Scientist: The target is large ribosomal subunit protein uL10, or a domain of it: MRKAIEIKSEVVSEIVEKLQKSSAAVVVDYKGLTVEEVTELRKQMREAGVDYKVYKNTLVRRAAKEVGIEQFNDELLVGTNAIAFGYDDPVAPARILKGFMDSHPKMKLKMGIVEGAFYDESKIVEMANIPSREVLIAKLLGSLKAPVSNFAYLIDAIAKKAEGQEEA

The starting design is a 64-residue minibinder: DFTYLELYFLFLFLAKEYKRVDGDEKDNLKKVLRMIADMMYAMPGESDEAIREEIDEFEEEMNQ

The predicted pose of the binder on its target:
Amino acid sequence: MRKAIEIKSEVVSEIVEKLQKSSAAVVVDYKGLTVEEVTELRKQMREAGVDYKVYKNTLVRRAAKEVGIEQFNDELLVGTNAIAFGYDDPVAPARILKGFMDSHPKMKLKMGIVEGAFYDESKIVEMANIPSREVLIAKLLGSLKAPVSNFAYLIDAIAKKAEGQEEA
Amino acid sequence: DFTYLELYFLFLFLAKEYKRVDGDEKDNLKKVLRMIADMMYAMPGESDEAIREEIDEFEEEMNQ
Repeated sequence: MRKAIEIKSEVVSEIVEKLQKSSAAVVVDYKGLTVEEVTELRKQMREAGVDYKVYKNTLVRRAAKEVGIEQFNDELLVGTNAIAFGYDDPVAPARILKGFMDSHPKMKLKMGIVEGAFYDESKIVEMANIPSREVLIAKLLGSLKAPVSNFAYLIDAIAKKAEGQEEA
Repeated sequence: DFTYLELYFLFLFLAKEYKRVDGDEKDNLKKVLRMIADMMYAMPGESDEAIREEIDEFEEEMNQ
């Protein structure tokens, strides 16, 4: 039923939908990973609820343009790129990828879209170093100290929900 | 100590929880979200216009 042109248009629409639904979409150059290493990366992504997929660079650029991100140009989208979509935790995609970069120095975080805005390489790298939600909540509780017990109770309950890897 | 992006992502997470809850929990989250926004505004060398606009819009929604 579907023609080749319609299938490519559906792929662009799929990327657009994922970009609009995700809190973060991170582009990585995965050159130099073995099949086993890619398999392990995909496993970690799946376990974290991160949607990791390889798309043709031209379709990624078209999708980014449709959501208003013109900075995804041909010079940035060269080589072997994948996109990691984080729907719940915007930091998870970049954090997992950075962990693989430690043993694969040819991998590069390149750019991203975070809450509808373009993040360049330096901002994506900064985001990759952000601690987990549990650590951030613990830091907030430490900053509150004694005088706001209602906040401390609420924040602790929210942290326990996030720690449970909740389903949501 | 927080960085600007740490506060922003914490704000986003708690704002999502704010939308899901009612009653006393919602009132308490509103106070926490306002505190985080104030901390972000106190970081003059660390601002992002799109983030500021997003925070301002959300605070207006909370005040209705």

How does it sit?

Colleague: Binder helix 1 lays F9, L10 and F13 along a largely hydrophobic surface that includes target V91, M127, I130, L136 and L140. Helix 2 reaches target L140, L144 and the region around F151. Binder E6, K16 and D48 form salt bridges with target K139, D88 and K123, respectively. Every residue we discuss with a number above 64 is the target's. All the structures, and every gain, loss or tie, are computational estimates rather than measurements.

Scientist: M35, in helix 2, rests against target L140 and L144. True or false: M35V would cost the binder some predicted binding.

Colleague: False; predicted binding is retained, though the starting design stays as the working design. The shorter valine only grazes L144, but neighbouring I36 now meets L140, which may compensate.

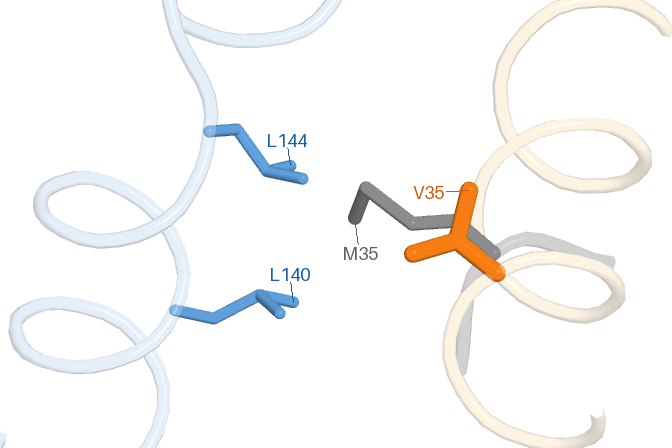
M35V beside target L140 and L144, with the old side chain gray, the new one orange and target residues blue. These views use one predicted model apiece and draw its polar contacts as dashes; the description keeps to bonds found in a majority of the models.

Scientist: F2, in the N-terminal loop, lies on target K139 and L140. Evaluate F2M: better binder, worse binder, or equivalent?

Colleague: A better binder by prediction, so it becomes the working design. Methionine keeps those contacts and adds L136, perhaps because a flexible chain fits this surface more closely than a rigid ring. Elsewhere, binder I36 meets L140 and E25 pairs with K161, while D1 loses a backbone hydrogen bond to K139.

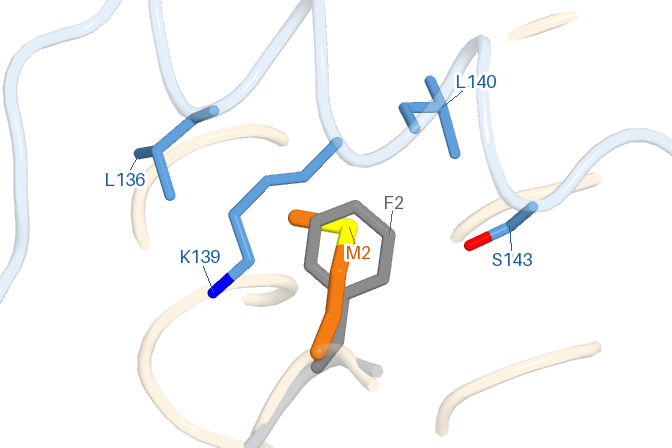
F2M with target L136, K139, L140 and S143.

Scientist: Y8 in helix 1 brushes target E115 and Y119. In helix 2, E25 has that salt bridge and K31 lies against F151. Predict the outcome of Y8L/E25F/K31E on complex formation.

Colleague: Complex formation is predicted to be disfavoured. L8 only skims Y119, F25 trades the salt bridge for packing on L154, and E31 has no lasting contact. The binder's D48 also loses K123. These losses may outweigh the new packing, but the mutations can't be judged separately.

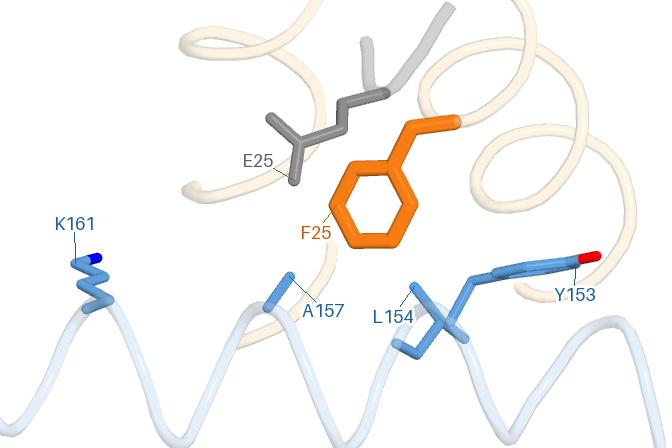
E25F with target Y153, L154, A157 and K161.

Scientist: L5, in helix 1, touches target K123 and E126, and K31 still touches F151. Is L5I/K31F an upgrade over the working design?

Colleague: No, it's a predicted downgrade. I5 contacts E126, M127 and I130, and F31 stays on F151. The contacts don't explain the drop, though isoleucine, branched close to the backbone, generally suits helices less well than leucine.

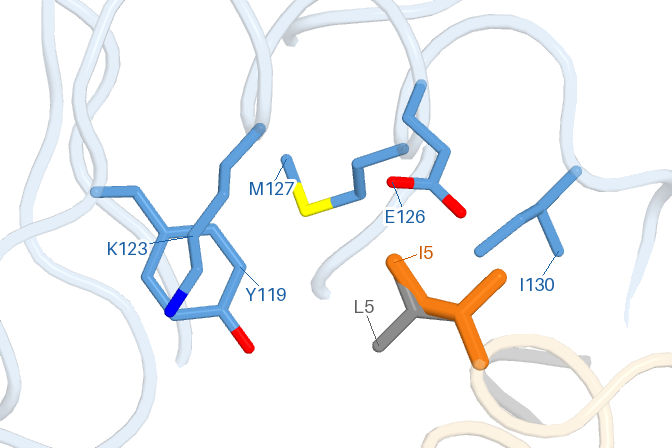
L5I with target Y119, K123, E126, M127 and I130.

Scientist: E54, in helix 3, sits near target E115. Y18 in helix 1 and E57 in helix 3 make no steady contact. True or false: Y18W/E54N/E57A would cost some predicted binding.

Colleague: False; it gains predicted binding, and all three mutations enter the working design. N54 hydrogen-bonds to the backbone of E115, while W18 and A57 stay off the target. Replacing repulsion between two acids with a hydrogen bond is a plausible reason, though this mutant doesn't isolate it.

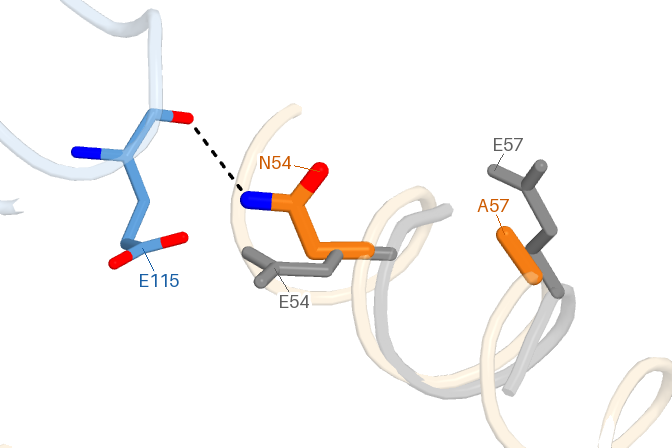
E54N and E57A with target E115.

Scientist: M2 covers target L136, K139 and L140, and L5 meets K123 and E126. Evaluate M2K/L5T: better, worse, or equivalent?

Colleague: A far worse binder in the prediction, with no reliable placement on the target. Lysine would bring a positive charge near K139, and threonine offers less hydrophobic surface than leucine. Either could be responsible.

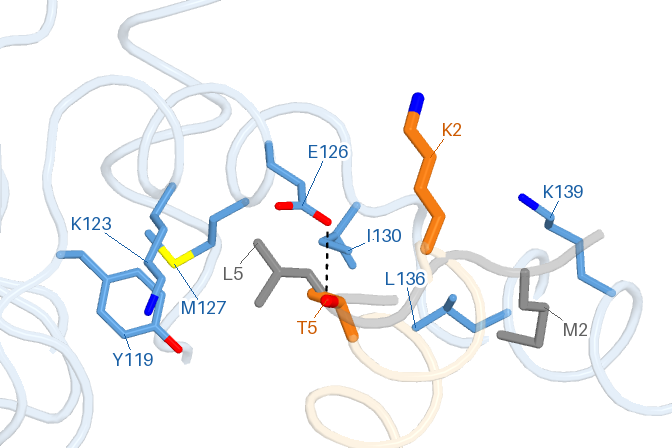
M2K and L5T with target residues including E126, I130, L136 and K139.

Scientist: K16, in helix 1, has a salt bridge and a backbone hydrogen bond with target D88. N28, in helix 2, grazes N150 and L154. Predict the outcome of K16Q/N28L.

Colleague: It's predicted to leave complex formation about unaffected, so neither is kept. Q16 holds the backbone bond and adds a hydrogen bond to R133, while L28 settles on L154. Those gains may balance the lost salt bridge.

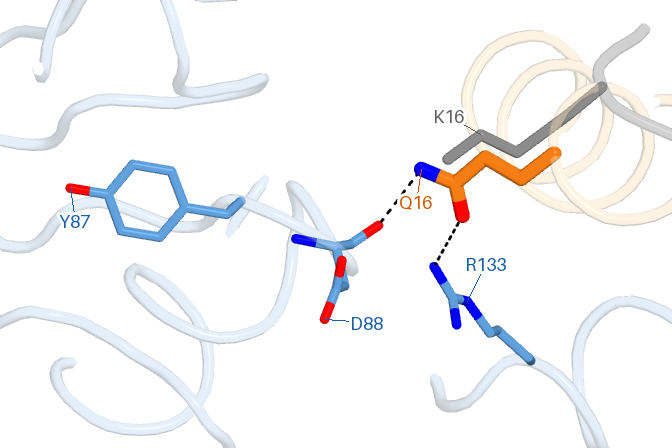
K16Q with target Y87, D88 and R133.

Scientist: L5 lies by target K123 and E126, and N54 bonds to the E115 backbone. Is L5I/N54E an upgrade?

Colleague: No, it's a large predicted downgrade. I5 contacts Y119, E126 and I130, while E54 gives up the hydrogen bond and puts an acid beside E115 again. That supports a neutral residue at 54, but L5I appeared in an earlier weaker mutant and may share the blame.

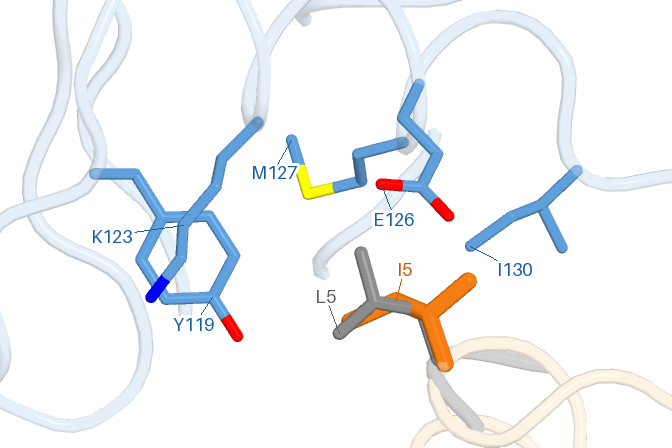
L5I with target Y119, K123, E126, M127 and I130.

Scientist: L10, in helix 1, nestles against target L136 and L140. True or false: L10Y would cost some predicted binding.

Colleague: True, much of the predicted binding is lost, and no dependable pose emerges. This is a lone mutation, so position 10 is clearly sensitive. A bulky ring with a polar hydroxyl probably can't fit where leucine meets the target's leucines.

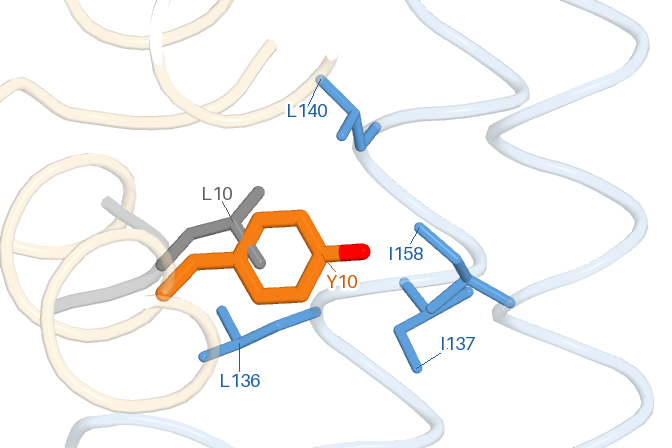
L10Y with target L136, I137, L140 and I158.

Scientist: F9, in helix 1, spans target P90, V91, V114, Y119, M127 and I130. V32, in helix 2, touches F151 and I155. Evaluate F9I/V32I.

Colleague: Equivalent, as predicted, and the working design stands. I9 keeps just V91 and I130, and I32 touches what valine did. A smaller hydrophobic side chain seems sufficient at 9, despite its narrower reach.

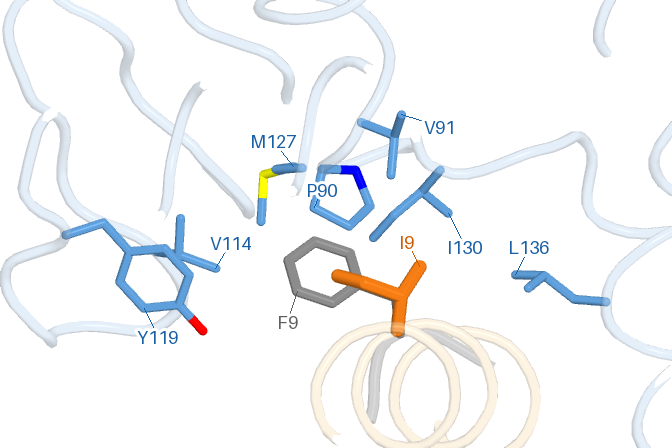
F9I with target residues including P90, V91, M127 and I130.

Scientist: E17 in helix 1 barely reaches target K161. In helix 2, E25 now lies on L154 and I36 on L140. Predict the outcome of E17F/E25L/I36L.

Colleague: Complex formation is predicted to be strongly disfavoured. F17 meets I158 and A162, L25 meets L154 and A157, and L36 stays on L140. However, binder L29 loses I158, V32 loses I155, and K16 comes near the like-charged R133. The added hydrophobic contacts may displace existing ones.

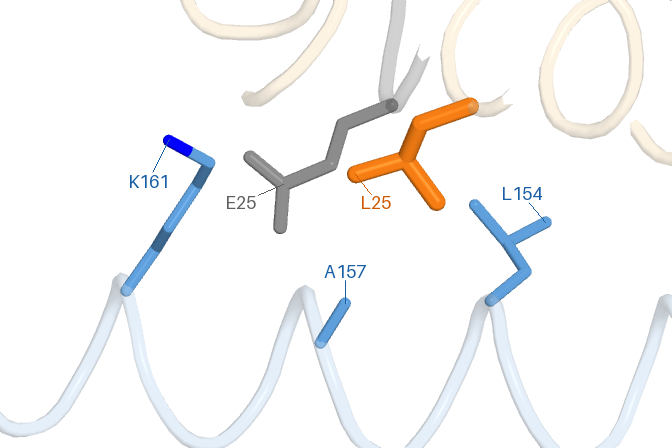
E25L with target L154, A157 and K161.

Scientist: E6, in helix 1, touches target P131 and L136 and forms a salt bridge with K139. Is E6K an upgrade?

Colleague: No, it's a steep predicted downgrade, and the binder can't be placed with confidence. Reversing the charge would turn attraction to K139 into repulsion, which suggests this salt bridge helps anchor the helix.

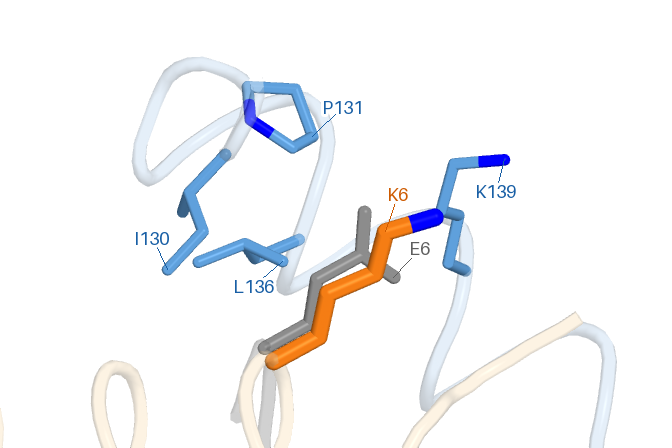
E6K with target I130, P131, L136 and K139.

Scientist: F9 still spans the patch around target V91, M127 and I130. One helical turn along, F13 touches R133 and I158. True or false: F9I/F13Y would cost some predicted binding.

Colleague: False; predicted binding improves, and this becomes the working design. I9 contacts V91, M127 and I130. Y13 hydrogen-bonds to D89 and lies against D89, P90, R133 and L136. Tyrosine keeps the ring and offers a hydroxyl to the acid. Since F9I was part of a neutral mutant, F13Y is the likelier contributor, though the two may cooperate.

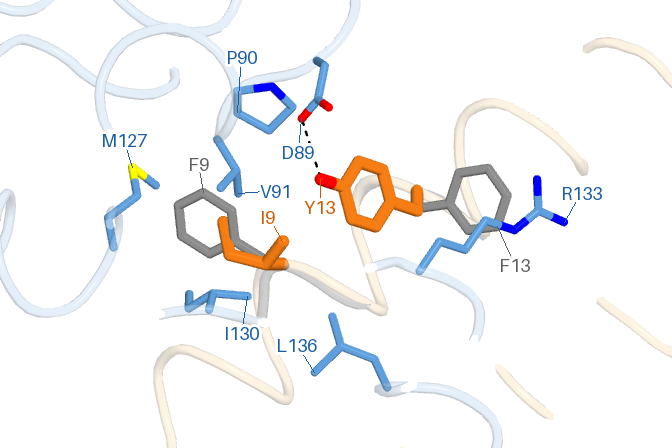
F9I and F13Y with target residues including D89, P90, V91, I130 and R133.

Scientist: D27 and N28 in helix 2, and F58 in helix 3, have no steady hold on the target. Evaluate D27R/N28A/F58V.

Colleague: A worse binder by prediction. A28 reaches F151, while R27 and V58 stay clear. Elsewhere, binder M2 loses L136, D48 loses K123, and N54 loses its bond to E115. Shrinking F58 might disturb the binder's own packing, but that is speculation.

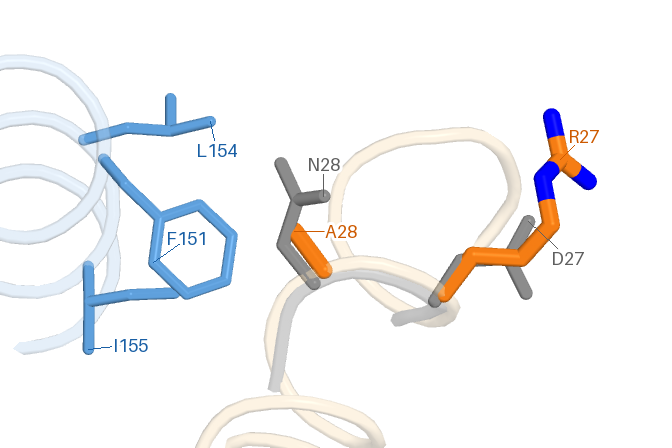
N28A and D27R with target F151, L154 and I155, the old binder laid onto the new pose.

Scientist: S47, in the loop before helix 3, and R52, within that helix, also lack steady target contacts. Predict the outcome of S47L/R52E.

Colleague: Complex formation is predicted to be heavily disfavoured. Neither new residue engages the target, so contacts offer no explanation. Serine often caps the start of a helix, and the charge reversal could also unsettle the binder's fold.

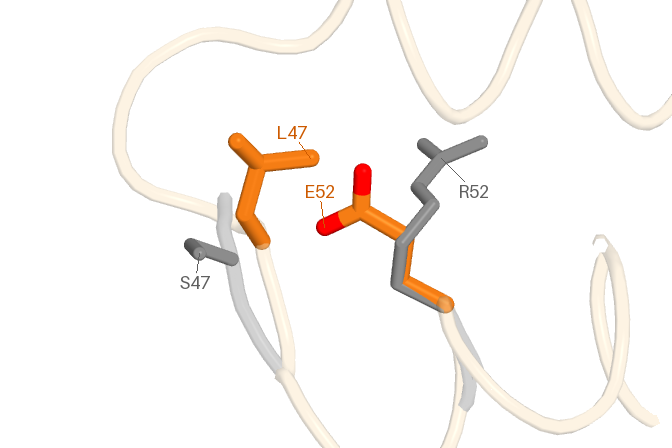
S47L and R52E, the old binder laid onto the new pose, with no target residue close enough to draw.

Scientist: E6 contacts target L136 and pairs with K139. L14 in helix 1 grazes R133, and M39 in helix 2 rests on L140. Is E6Y/L14H/M39F an upgrade?

Colleague: No, it's a major predicted downgrade, with no trustworthy pose. As with E6K, the acid facing K139 is gone, although a more polar residue at 14 or a rigid ring at 39 could also hurt.

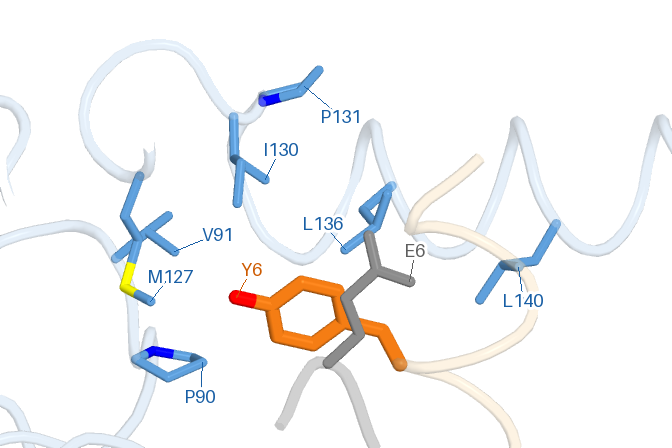
E6Y with target residues including I130, P131, L136 and L140.

Scientist: L5 now covers target Y119, E126, M127 and I130. Also in helix 1, L7 skims L140, and Y13 bonds to D89. True or false: L5R/L7V/Y13I would cost some predicted binding.

Colleague: True, and the predicted loss is large. R5 gains a salt bridge with E126 and a hydrogen bond to Y119, but sits near positive K123, which loses its pairing with binder D48. V7 has no lasting contact, and I13 keeps P90 and R133 without the D89 bond. The new polar contacts apparently can't cover these losses.

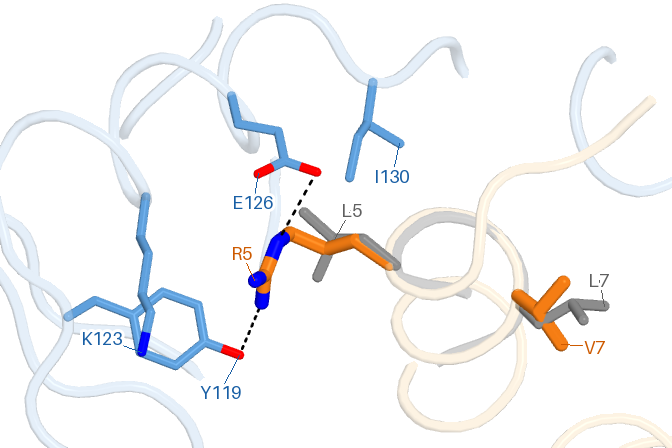
L5R and L7V with target Y119, K123, E126 and I130, the old binder laid onto the new pose.

Scientist: Y41, in helix 2, makes no steady target contact. Evaluate Y41R.

Colleague: Equivalent in predicted binding, so it isn't carried forward. Arginine also stays off the target, and the position is probably exposed enough to accept either side chain.

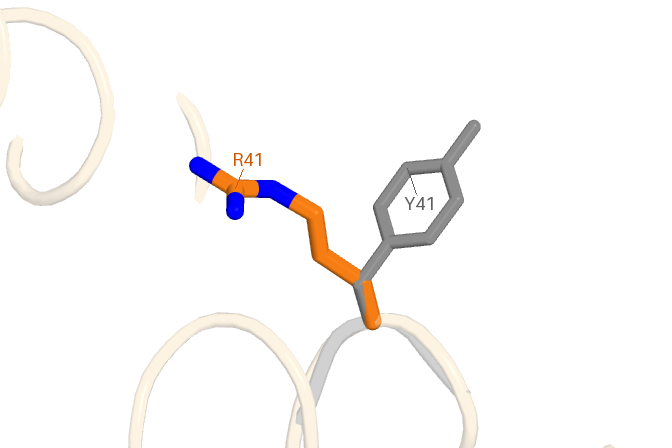
Y41R, the old binder laid onto the new pose, with no target residue near enough to draw.

Scientist: L5 lies on its patch around target M127, L10 meets L136, I137 and L140, and Y13 bonds to D89. Predict the outcome of L5F/L10G/Y13H.

Colleague: Complex formation is predicted to be sharply disfavoured, and the pose moves. F5 keeps leucine's contacts, but G10 hardly reaches L136 and L140, and H13 lacks the D89 hydrogen bond. Binder M35 and M39 leave L140, and D48 leaves K123. Glycine probably leaves a cavity and loosens the helix, though its share isn't isolated.

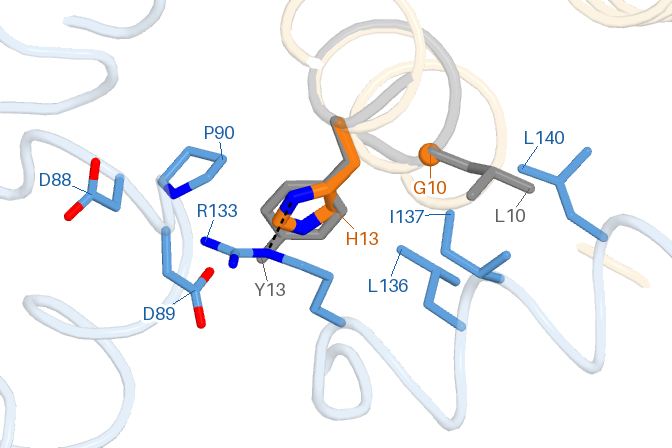
Y13H and L10G with target residues including D89, R133, L136 and L140, the old binder laid onto the new pose.

Scientist: Which design comes out best overall?

Colleague: The one carrying F2M/F9I/F13Y/Y18W/E54N/E57A. It is predicted to bind far better than the start, with a confidently modelled interface. Its sequence is: DMTYLELYILFLYLAKEWKRVDGDEKDNLKKVLRMIADMMYAMPGESDEAIRENIDAFEEEMNQ

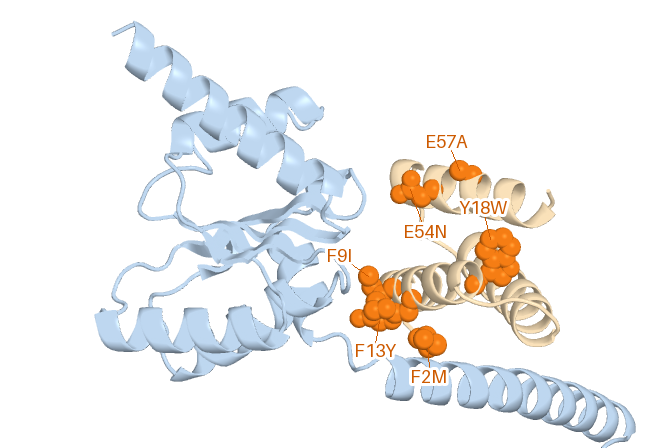
The final complex, with the target pale blue, the binder pale orange and side chains that differ from the start as orange spheres.

Scientist: So what does this target want from a binder?

Colleague: The predictions favour well-fitted hydrophobic side chains, led by helix 1: methionine at 2 and leucine at 10 against target L136 and L140, leucine at 5, and isoleucine or phenylalanine at 9 against V91, M127 and I130. Binder M35, I36 and M39 complete the packing around L140.

Around that core, they favour glutamate at 6 facing K139, tyrosine at 13 bonding to D89, aspartate at 48 facing K123, and neutral asparagine at 54 beside E115.

They argue against removing the acid at 6, putting tyrosine or glycine at 10, and placing like charges together. Every mutant replacing L5 also fares worse, though always alongside other mutations. Extra hydrophobic contacts near target L154 bring no predicted gain, and binder residues away from the interface can't be assumed free to change.